User: The target is a HECT domain-containing protein from Acanthomorphata.

Target sequence: MPPDVLHGVIRQKTPTAKAVKELLMFPLNMSPLQTTVARYLKRYLGEVDMCKLQLFLRFCTGSNLIEEKIEVEFIETSEFQRRPQSHTCSSILKLPLCYHNYPELRSDFNSILTSSVWVMDII

Starting binder: SIELSIIDEIMENFKKVKNGSKKEIREAKEKVMEALKKAMKYESDKRISEKIKKGLREKYNNMSEEDKKIMRKVLMEAFNMLLQ

Predicted starting complex, target first:
């Protein structure tokens, strides 16, 4: 394999904020609330480092590389059960709608990615 | 030992995820979730916890690339089921 082709493949699999955001598949006709929460998520991905981007990818897809599209599904939850969820076998991210501001979404993602490190550290 | 029991339960049910009907796959994922729940009870006991991680990592490293992909998805999905 030519060195320039190999180098390009390796770079495309290493996550950047732009590349990760491009994997997100949002519903076509989003409500204003869904649009706001989508904007919070994109802001989060733009602010975090590569380590967090890799954790996000593993949470959504099981892989820390740029490989699969991530279908975003908005879910209604209670404030008590407000938590991002994923179905990694289908690469679906389930995103709560009841975020009143960006810091709430940031806090939830920081929490869920940190709490899943134990499982991620196995392999 | 509890470490080997947990590892064996995860691996037995991983095989069912690969080779089962849709119902058998769902049930196997639930059993992987229950085995992870047992493993997490020992999170603060580093001796037991590290033996579990080491054993699972050894099994994982001997898998084909296709099986490694499936295993990563199954473990994370089972963990998401635990959080529900």
């Amino acid at each position: 394999m030519p060195p320039d082709v190999l180098h390009g493949v390796i770079r495309q699999k290493t996550p950047t904020a732009k590349a990760v955001k491009e994997l997100l598949m949002f519903p076509l006709n989003m409500s204003p609330l869904q649009t706001t929460v989508a904007r919070y998520l994109k802001r989060y991905l733009g602010e975090v480092d590569m380590c967090k981007l890799q954790l996000f990818l593993r949470f959504c897809t099981g892989s820390n590389l740029i490989e699969e599209k991530i279908e975003v599904e908005f879910i209604e939850t209670s404030e008590f059960q407000r938590r991002p969820q994923s179905h990694t076998c289908s690469s679906i991210l389930k995103l709560p709608l009841c975020y009143h501001n960006y810091p709430e979404l940031r806090s939830d993602f920081n929490s869920i990615l940190t709490s899943s490190v134990w499982v991620m550290d196995i392999i | 030992s509890i470490e080997l029991s947990i590892i064996d339960e995860i691996m037995e049910n991983f095989k069912k995820v690969k080779n089962g009907s849709k119902k058998e796959i769902r049930e196997a994922k639930e059993k992987v979730m229950e085995a992870l729940k047992k493993a997490m009870k020992y999170e603060s006991d580093k001796r037991i916890s590290e033996k579990i991680k080491k054993g699972l990592r050894e099994k994982y490293n001997n898998m084909s690339e296709e099986d490694k992909k499936i295993m990563r998805k199954v473990l994370m999905e089972a963990f998401n089921m635990l959080l529900q």

Expert: All structures and binding changes discussed here are computed predictions, not laboratory measurements.

User: Would the p.Glu77Asn mutant bind less well than the starting binder?

Expert: Yes, it is predicted to bind less well. Binder Glu77, in helix 4, rests against target His87 and Cys89 and hydrogen-bonds to the Thr88 and Cys89 backbone. The mutant has no reliable pose, but asparagine may be too short for those bonds.

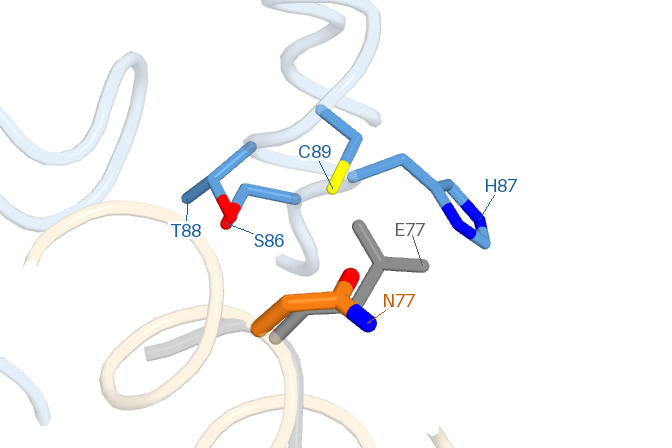
Binder p.Glu77Asn near target Ser86, His87, Thr88 and Cys89, with the old side chain gray, the new orange and target residues blue. The close-ups each come from a single predicted structure, whose polar contacts are dashed; the text counts only contacts that most of the models share.

User: Does p.Ala39Arg improve binding?

Expert: No, predicted binding is far worse. Binder Ala39, in helix 2, touches target Trp118. The mutant cannot be placed confidently; perhaps a long, charged side chain fits poorly against that ring here.

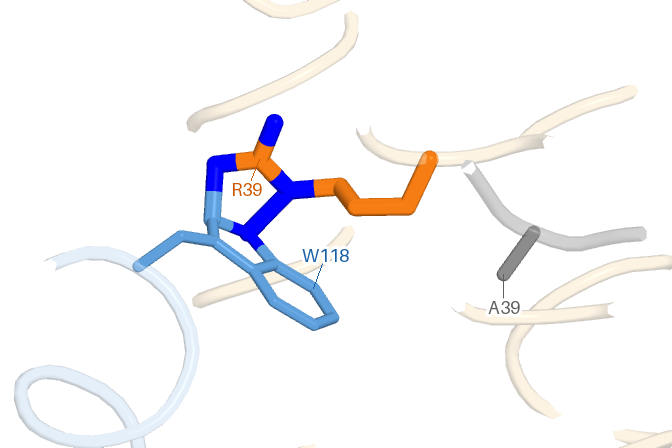
Binder p.Ala39Arg beside target Trp118.

User: By your best estimate, does p.Val74Met strengthen, weaken or preserve binding?

Expert: It weakens it greatly, by this estimate. Binder Val74, in helix 4, only grazes target Cys89, and the mutant's placement is uncertain, so contacts don't explain the loss.

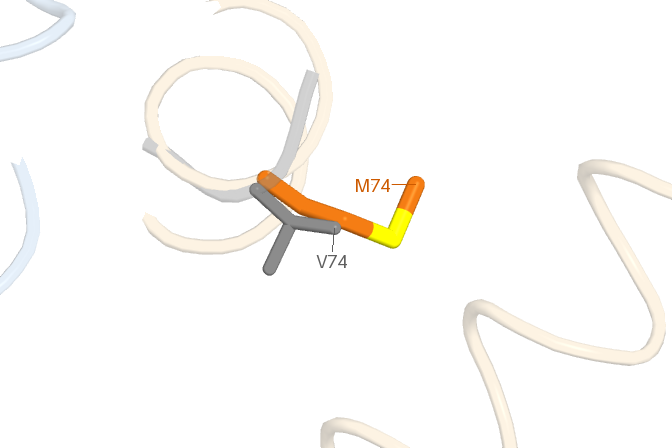
Binder p.Val74Met, with no target residue close enough to draw.

User: Would p.Asn80Ile bind less well than the best design so far?

Expert: No, about as well in the prediction, so Asn80 stays. This helix 4 residue hydrogen-bonds to target Ser86 and touches Phe59. Isoleucine keeps only the Phe59 contact, where nonpolar packing may offset the lost bonds.

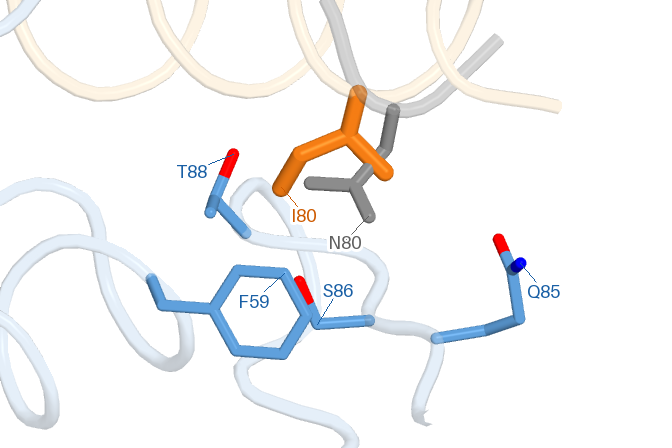
Binder p.Asn80Ile among target Phe59, Gln85, Ser86 and Thr88.

User: Does p.Arg57Asp improve binding?

Expert: No, it makes predicted binding much worse. From helix 3, binder Arg57 hydrogen-bonds to the backbone of target Asp121 and Ile122. No dependable pose emerges; aspartate probably cannot replace those bonds and may repel Asp121.

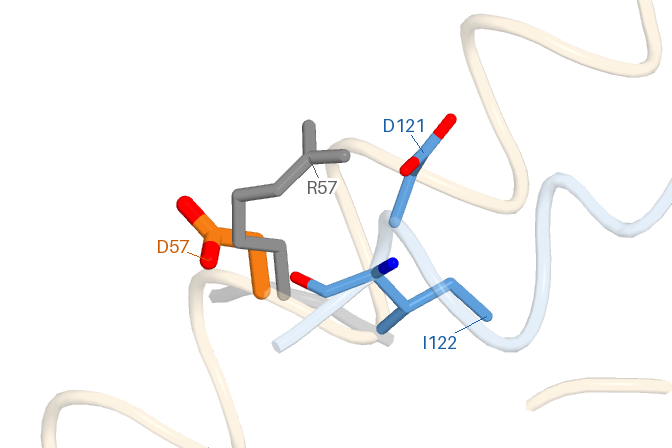
Binder p.Arg57Asp near target Asp121 and Ile122.

User: What is your estimate for p.Leu75Phe: stronger, weaker or unchanged?

Expert: Weaker, by this estimate. Binder Leu75, in helix 4, lies against target Ile123. A rigid ring may crowd that spot, though the mutant's pose is unresolved.

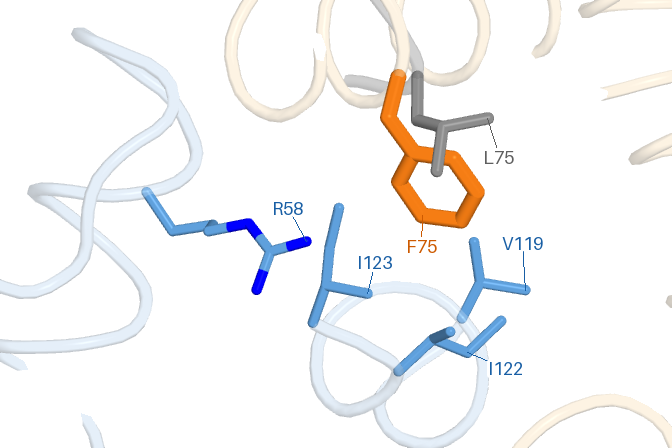
Binder p.Leu75Phe among target Arg58, Val119, Ile122 and Ile123.

User: Would p.Met40Glu bind less well than the best design so far?

Expert: Yes, less well, as modelled. Binder Met40, in helix 2, leans on target Trp118. The mutant lacks a trustworthy pose, but a carboxylate is plausibly a poor partner for that electron-rich ring.

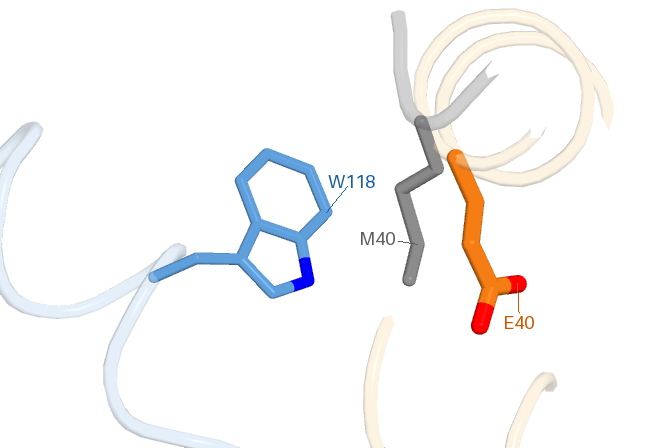
Binder p.Met40Glu beside target Trp118.

User: Does p.Met40Lys improve binding?

Expert: Yes, predicted binding improves, making this the best design so far. Lysine keeps the contact with target Trp118, perhaps pairing methionine-like reach with a positive charge that suits the ring. Binder Phe79 also gains contact with that tryptophan, while binder Lys53 loses it.

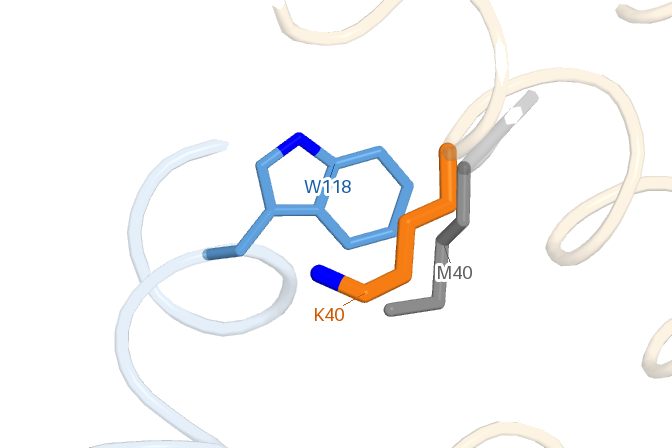
Binder p.Met40Lys beside target Trp118.

User: Would you expect p.Leu83Gln to strengthen, weaken or preserve binding?

Expert: It preserves it, by this estimate, and is not kept. Binder Leu83, in helix 4, touches target Ile112 and Ser115, and its backbone hydrogen-bonds to target Arg83. Glutamine exchanges these for a hydrogen bond to Ser115, apparently an even trade.

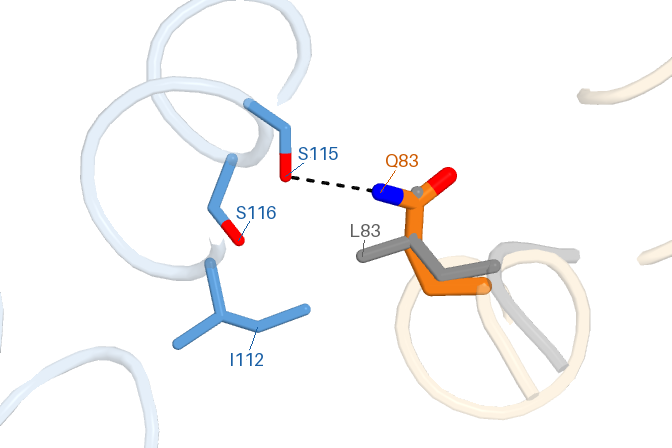
Binder p.Leu83Gln near target Ile112, Ser115 and Ser116.

User: Would p.Lys40Gln bind less well than the best design so far?

Expert: Yes, far less well in the prediction, with no convincing pose. Glutamine is shorter than lysine, uncharged and more polar than methionine, so it may offer target Trp118 neither good packing nor a cation.

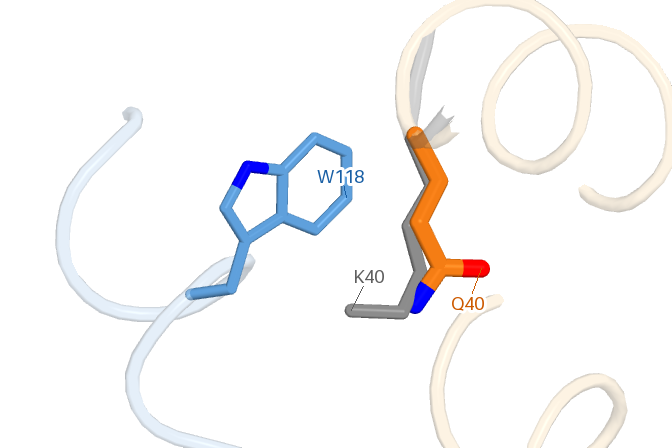
Binder p.Lys40Gln, overlaid on the earlier pose, beside target Trp118.

User: Does p.Ala39Tyr improve binding?

Expert: Yes, computed binding improves, and Tyr39 is carried forward with Lys40. Where alanine touches only target Trp118, tyrosine also reaches Ile122, while binder Leu56 loses that contact. Binder Arg57 gains a salt bridge to target Asp121. The ring probably covers this hydrophobic patch better, suggesting that size alone is not arginine's problem.

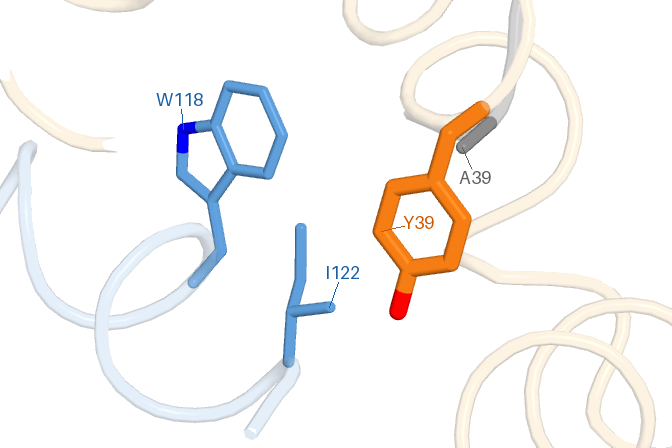
Binder p.Ala39Tyr near target Trp118 and Ile122.

User: By your estimate, does p.Glu77Thr strengthen, weaken or preserve binding?

Expert: It sharply weakens predicted binding. The mutant cannot be positioned reliably; like asparagine, threonine may lack glutamate's reach and charge for engaging the backbone of target Thr88 and Cys89.

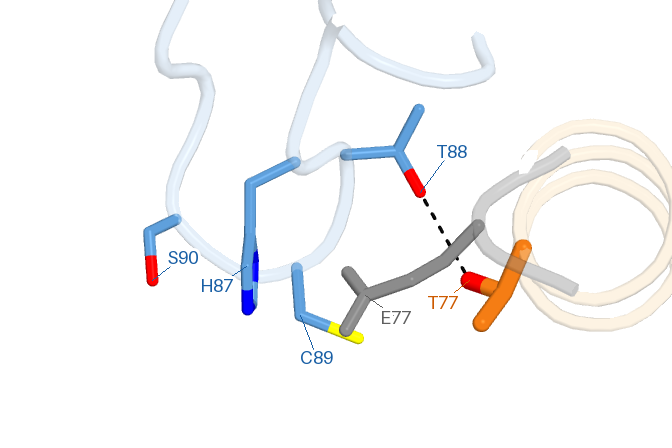
Binder p.Glu77Thr near target His87, Thr88, Cys89 and Ser90.

User: With binder Tyr39 present, would p.Leu83Gln bind less well than the best design so far?

Expert: Yes, less well, as modelled. Glutamine keeps the backbone hydrogen bond to target Arg83 but loses leucine's packing against it, which may account for the drop.

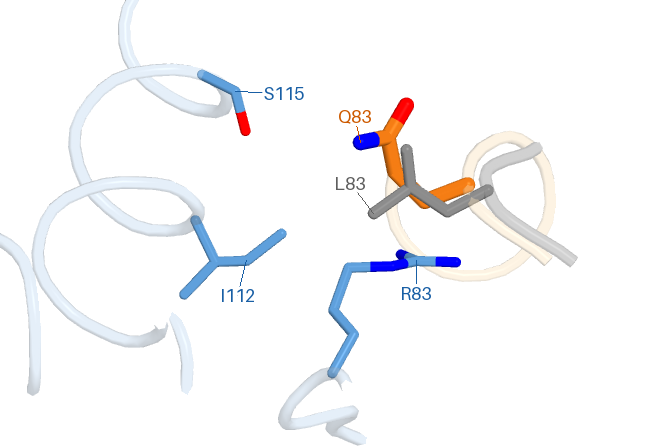
Binder p.Leu83Gln near target Arg83, Ile112 and Ser115.

User: Does p.Glu43Leu improve binding?

Expert: Yes, it is predicted to, and this becomes the best design so far. This binder loop position touches target Trp118 either way, but nonpolar leucine probably suits the ring better than a carboxylate. Binder Leu36 now meets Trp118 too, and binder Leu56 regains target Ile122.

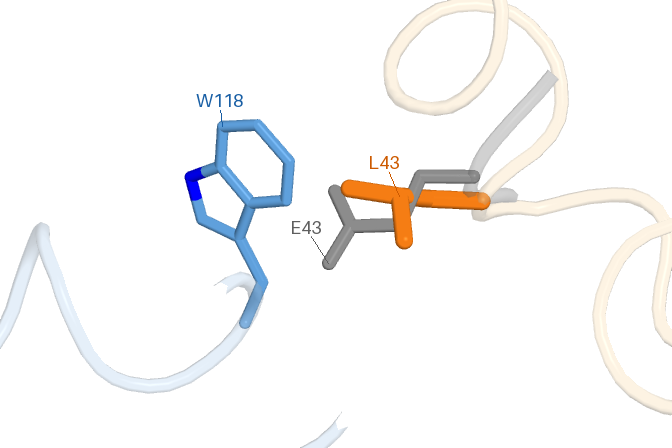
Binder p.Glu43Leu beside target Trp118.

User: What is your estimate for p.Lys29His: stronger, weaker or unchanged?

Expert: Weaker, by this estimate. Binder Lys29, in helix 2, just brushes target Cys89, whereas histidine packs against and hydrogen-bonds to target His87. However, binder Arg57, Arg72 and Met76 lose contact with target Ile123, Gly62 and Ser116, respectively, possibly outweighing the gains.

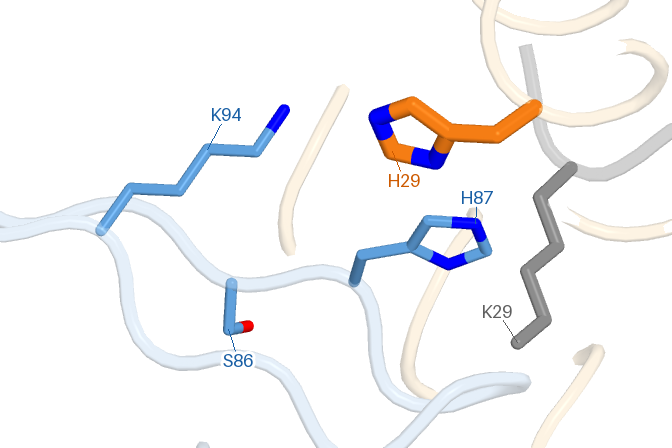
Binder p.Lys29His near target Ser86, His87 and Lys94, with the old binder overlaid on the new pose.

User: With binder Leu43 present, would p.Glu77Thr bind less well than the best design so far?

Expert: Yes, far less well in the prediction. Threonine hydrogen-bonds to target Thr88 but loses glutamate's backbone bonds and its packing against His87 and Cys89, supporting the idea that reach matters.

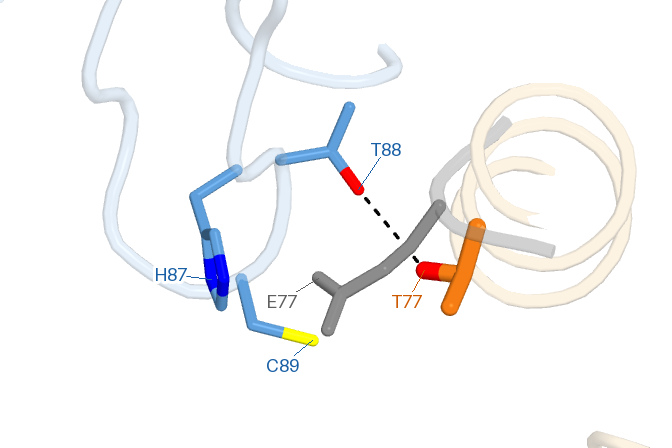
Binder p.Glu77Thr near target His87, Thr88 and Cys89.

User: Does p.Leu83Gln improve binding in this background?

Expert: No, it is predicted to be roughly neutral, so leucine stays. Glutamine gives up the contacts with target Arg83 and only skims Ile112 and Ser115. The contacts don't explain why this costs so little here.

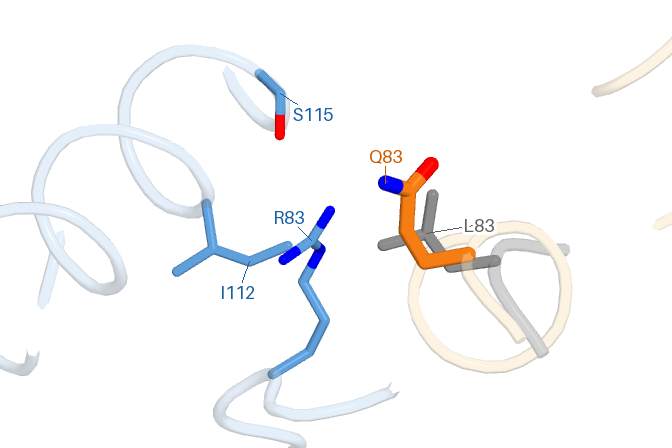
Binder p.Leu83Gln near target Arg83, Ile112 and Ser115.

User: Would you expect p.Glu77Ile to strengthen, weaken or preserve binding?

Expert: It weakens it greatly, by this estimate. The pose is uncertain, but isoleucine's side chain cannot form glutamate's hydrogen bonds to target Thr88 and Cys89, a likely cause.

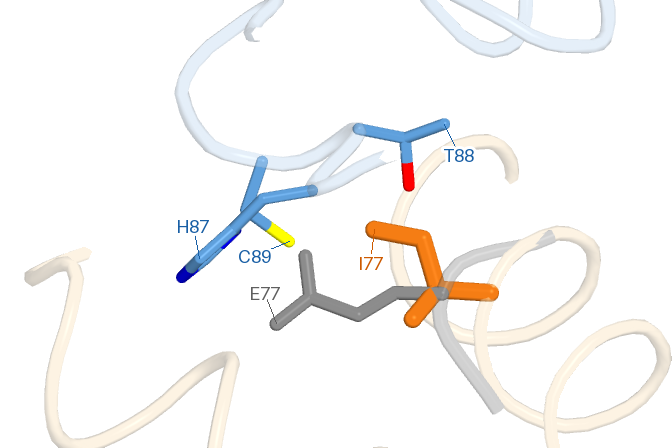
Binder p.Glu77Ile, overlaid on the earlier pose, near target His87, Thr88 and Cys89.

User: Would p.Met71Phe bind less well than the best design so far?

Expert: No, about as well, as modelled, so methionine stays. Binder Met71, in helix 4, scarcely reaches target Ile123. Phenylalanine settles against it, but more packing at the target's very end seems to add little.

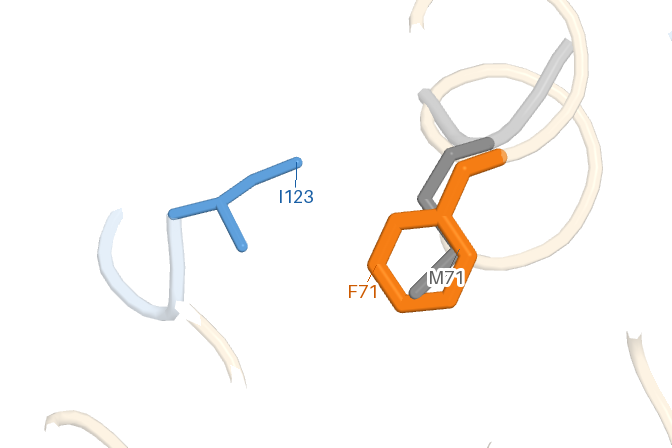
Binder p.Met71Phe beside target Ile123.

User: Which design is best overall?

Expert: The one combining p.Ala39Tyr, p.Met40Lys and p.Glu43Leu. It is predicted to bind far better than the start, with a confidently modelled interface.

Final sequence: SIELSIIDEIMENFKKVKNGSKKEIREAKEKVMEALKKYKKYLSDKRISEKIKKGLREKYNNMSEEDKKIMRKVLMEAFNMLLQ

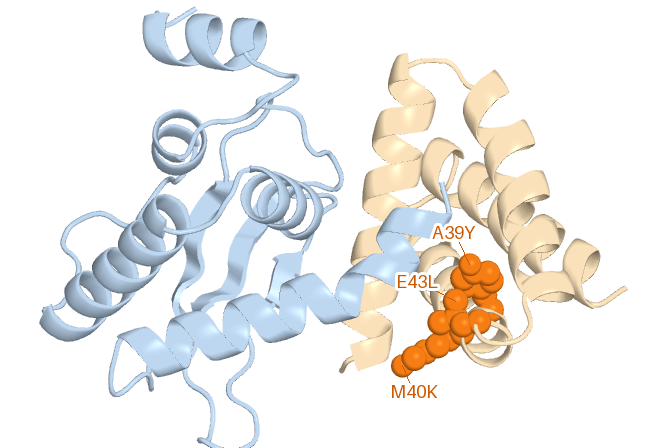
The final complex, with the target pale blue, the binder pale orange and side chains that differ from the start as orange spheres.

User: What does this target want from a binder?

Expert: The predictions favor surrounding target Trp118 with an aromatic residue at binder position 39, a long, positively charged one at 40 and a nonpolar one at 43. They also favor keeping binder Glu77 for the backbone of target Thr88 and Cys89, binder Arg57 for that of target Asp121, and binder Leu75 against target Ile123.

Binder Lys69 and Lys73 form salt bridges with target Glu68, while binder Met76 and Phe79 cover the hydrophobic surface around target Phe59, Val119 and Met120, though no mutant tests these positions. Binder positions 71 and 80 tolerate the hydrophobic replacements tried, and glutamine at 83 is neutral or harmful depending on the background.

In the binder, the predictions argue against arginine at 39, glutamate or glutamine at 40, aspartate at 57, shorter or nonpolar residues at 77, histidine at 29, and the bulkier replacements tried at 74 and 75.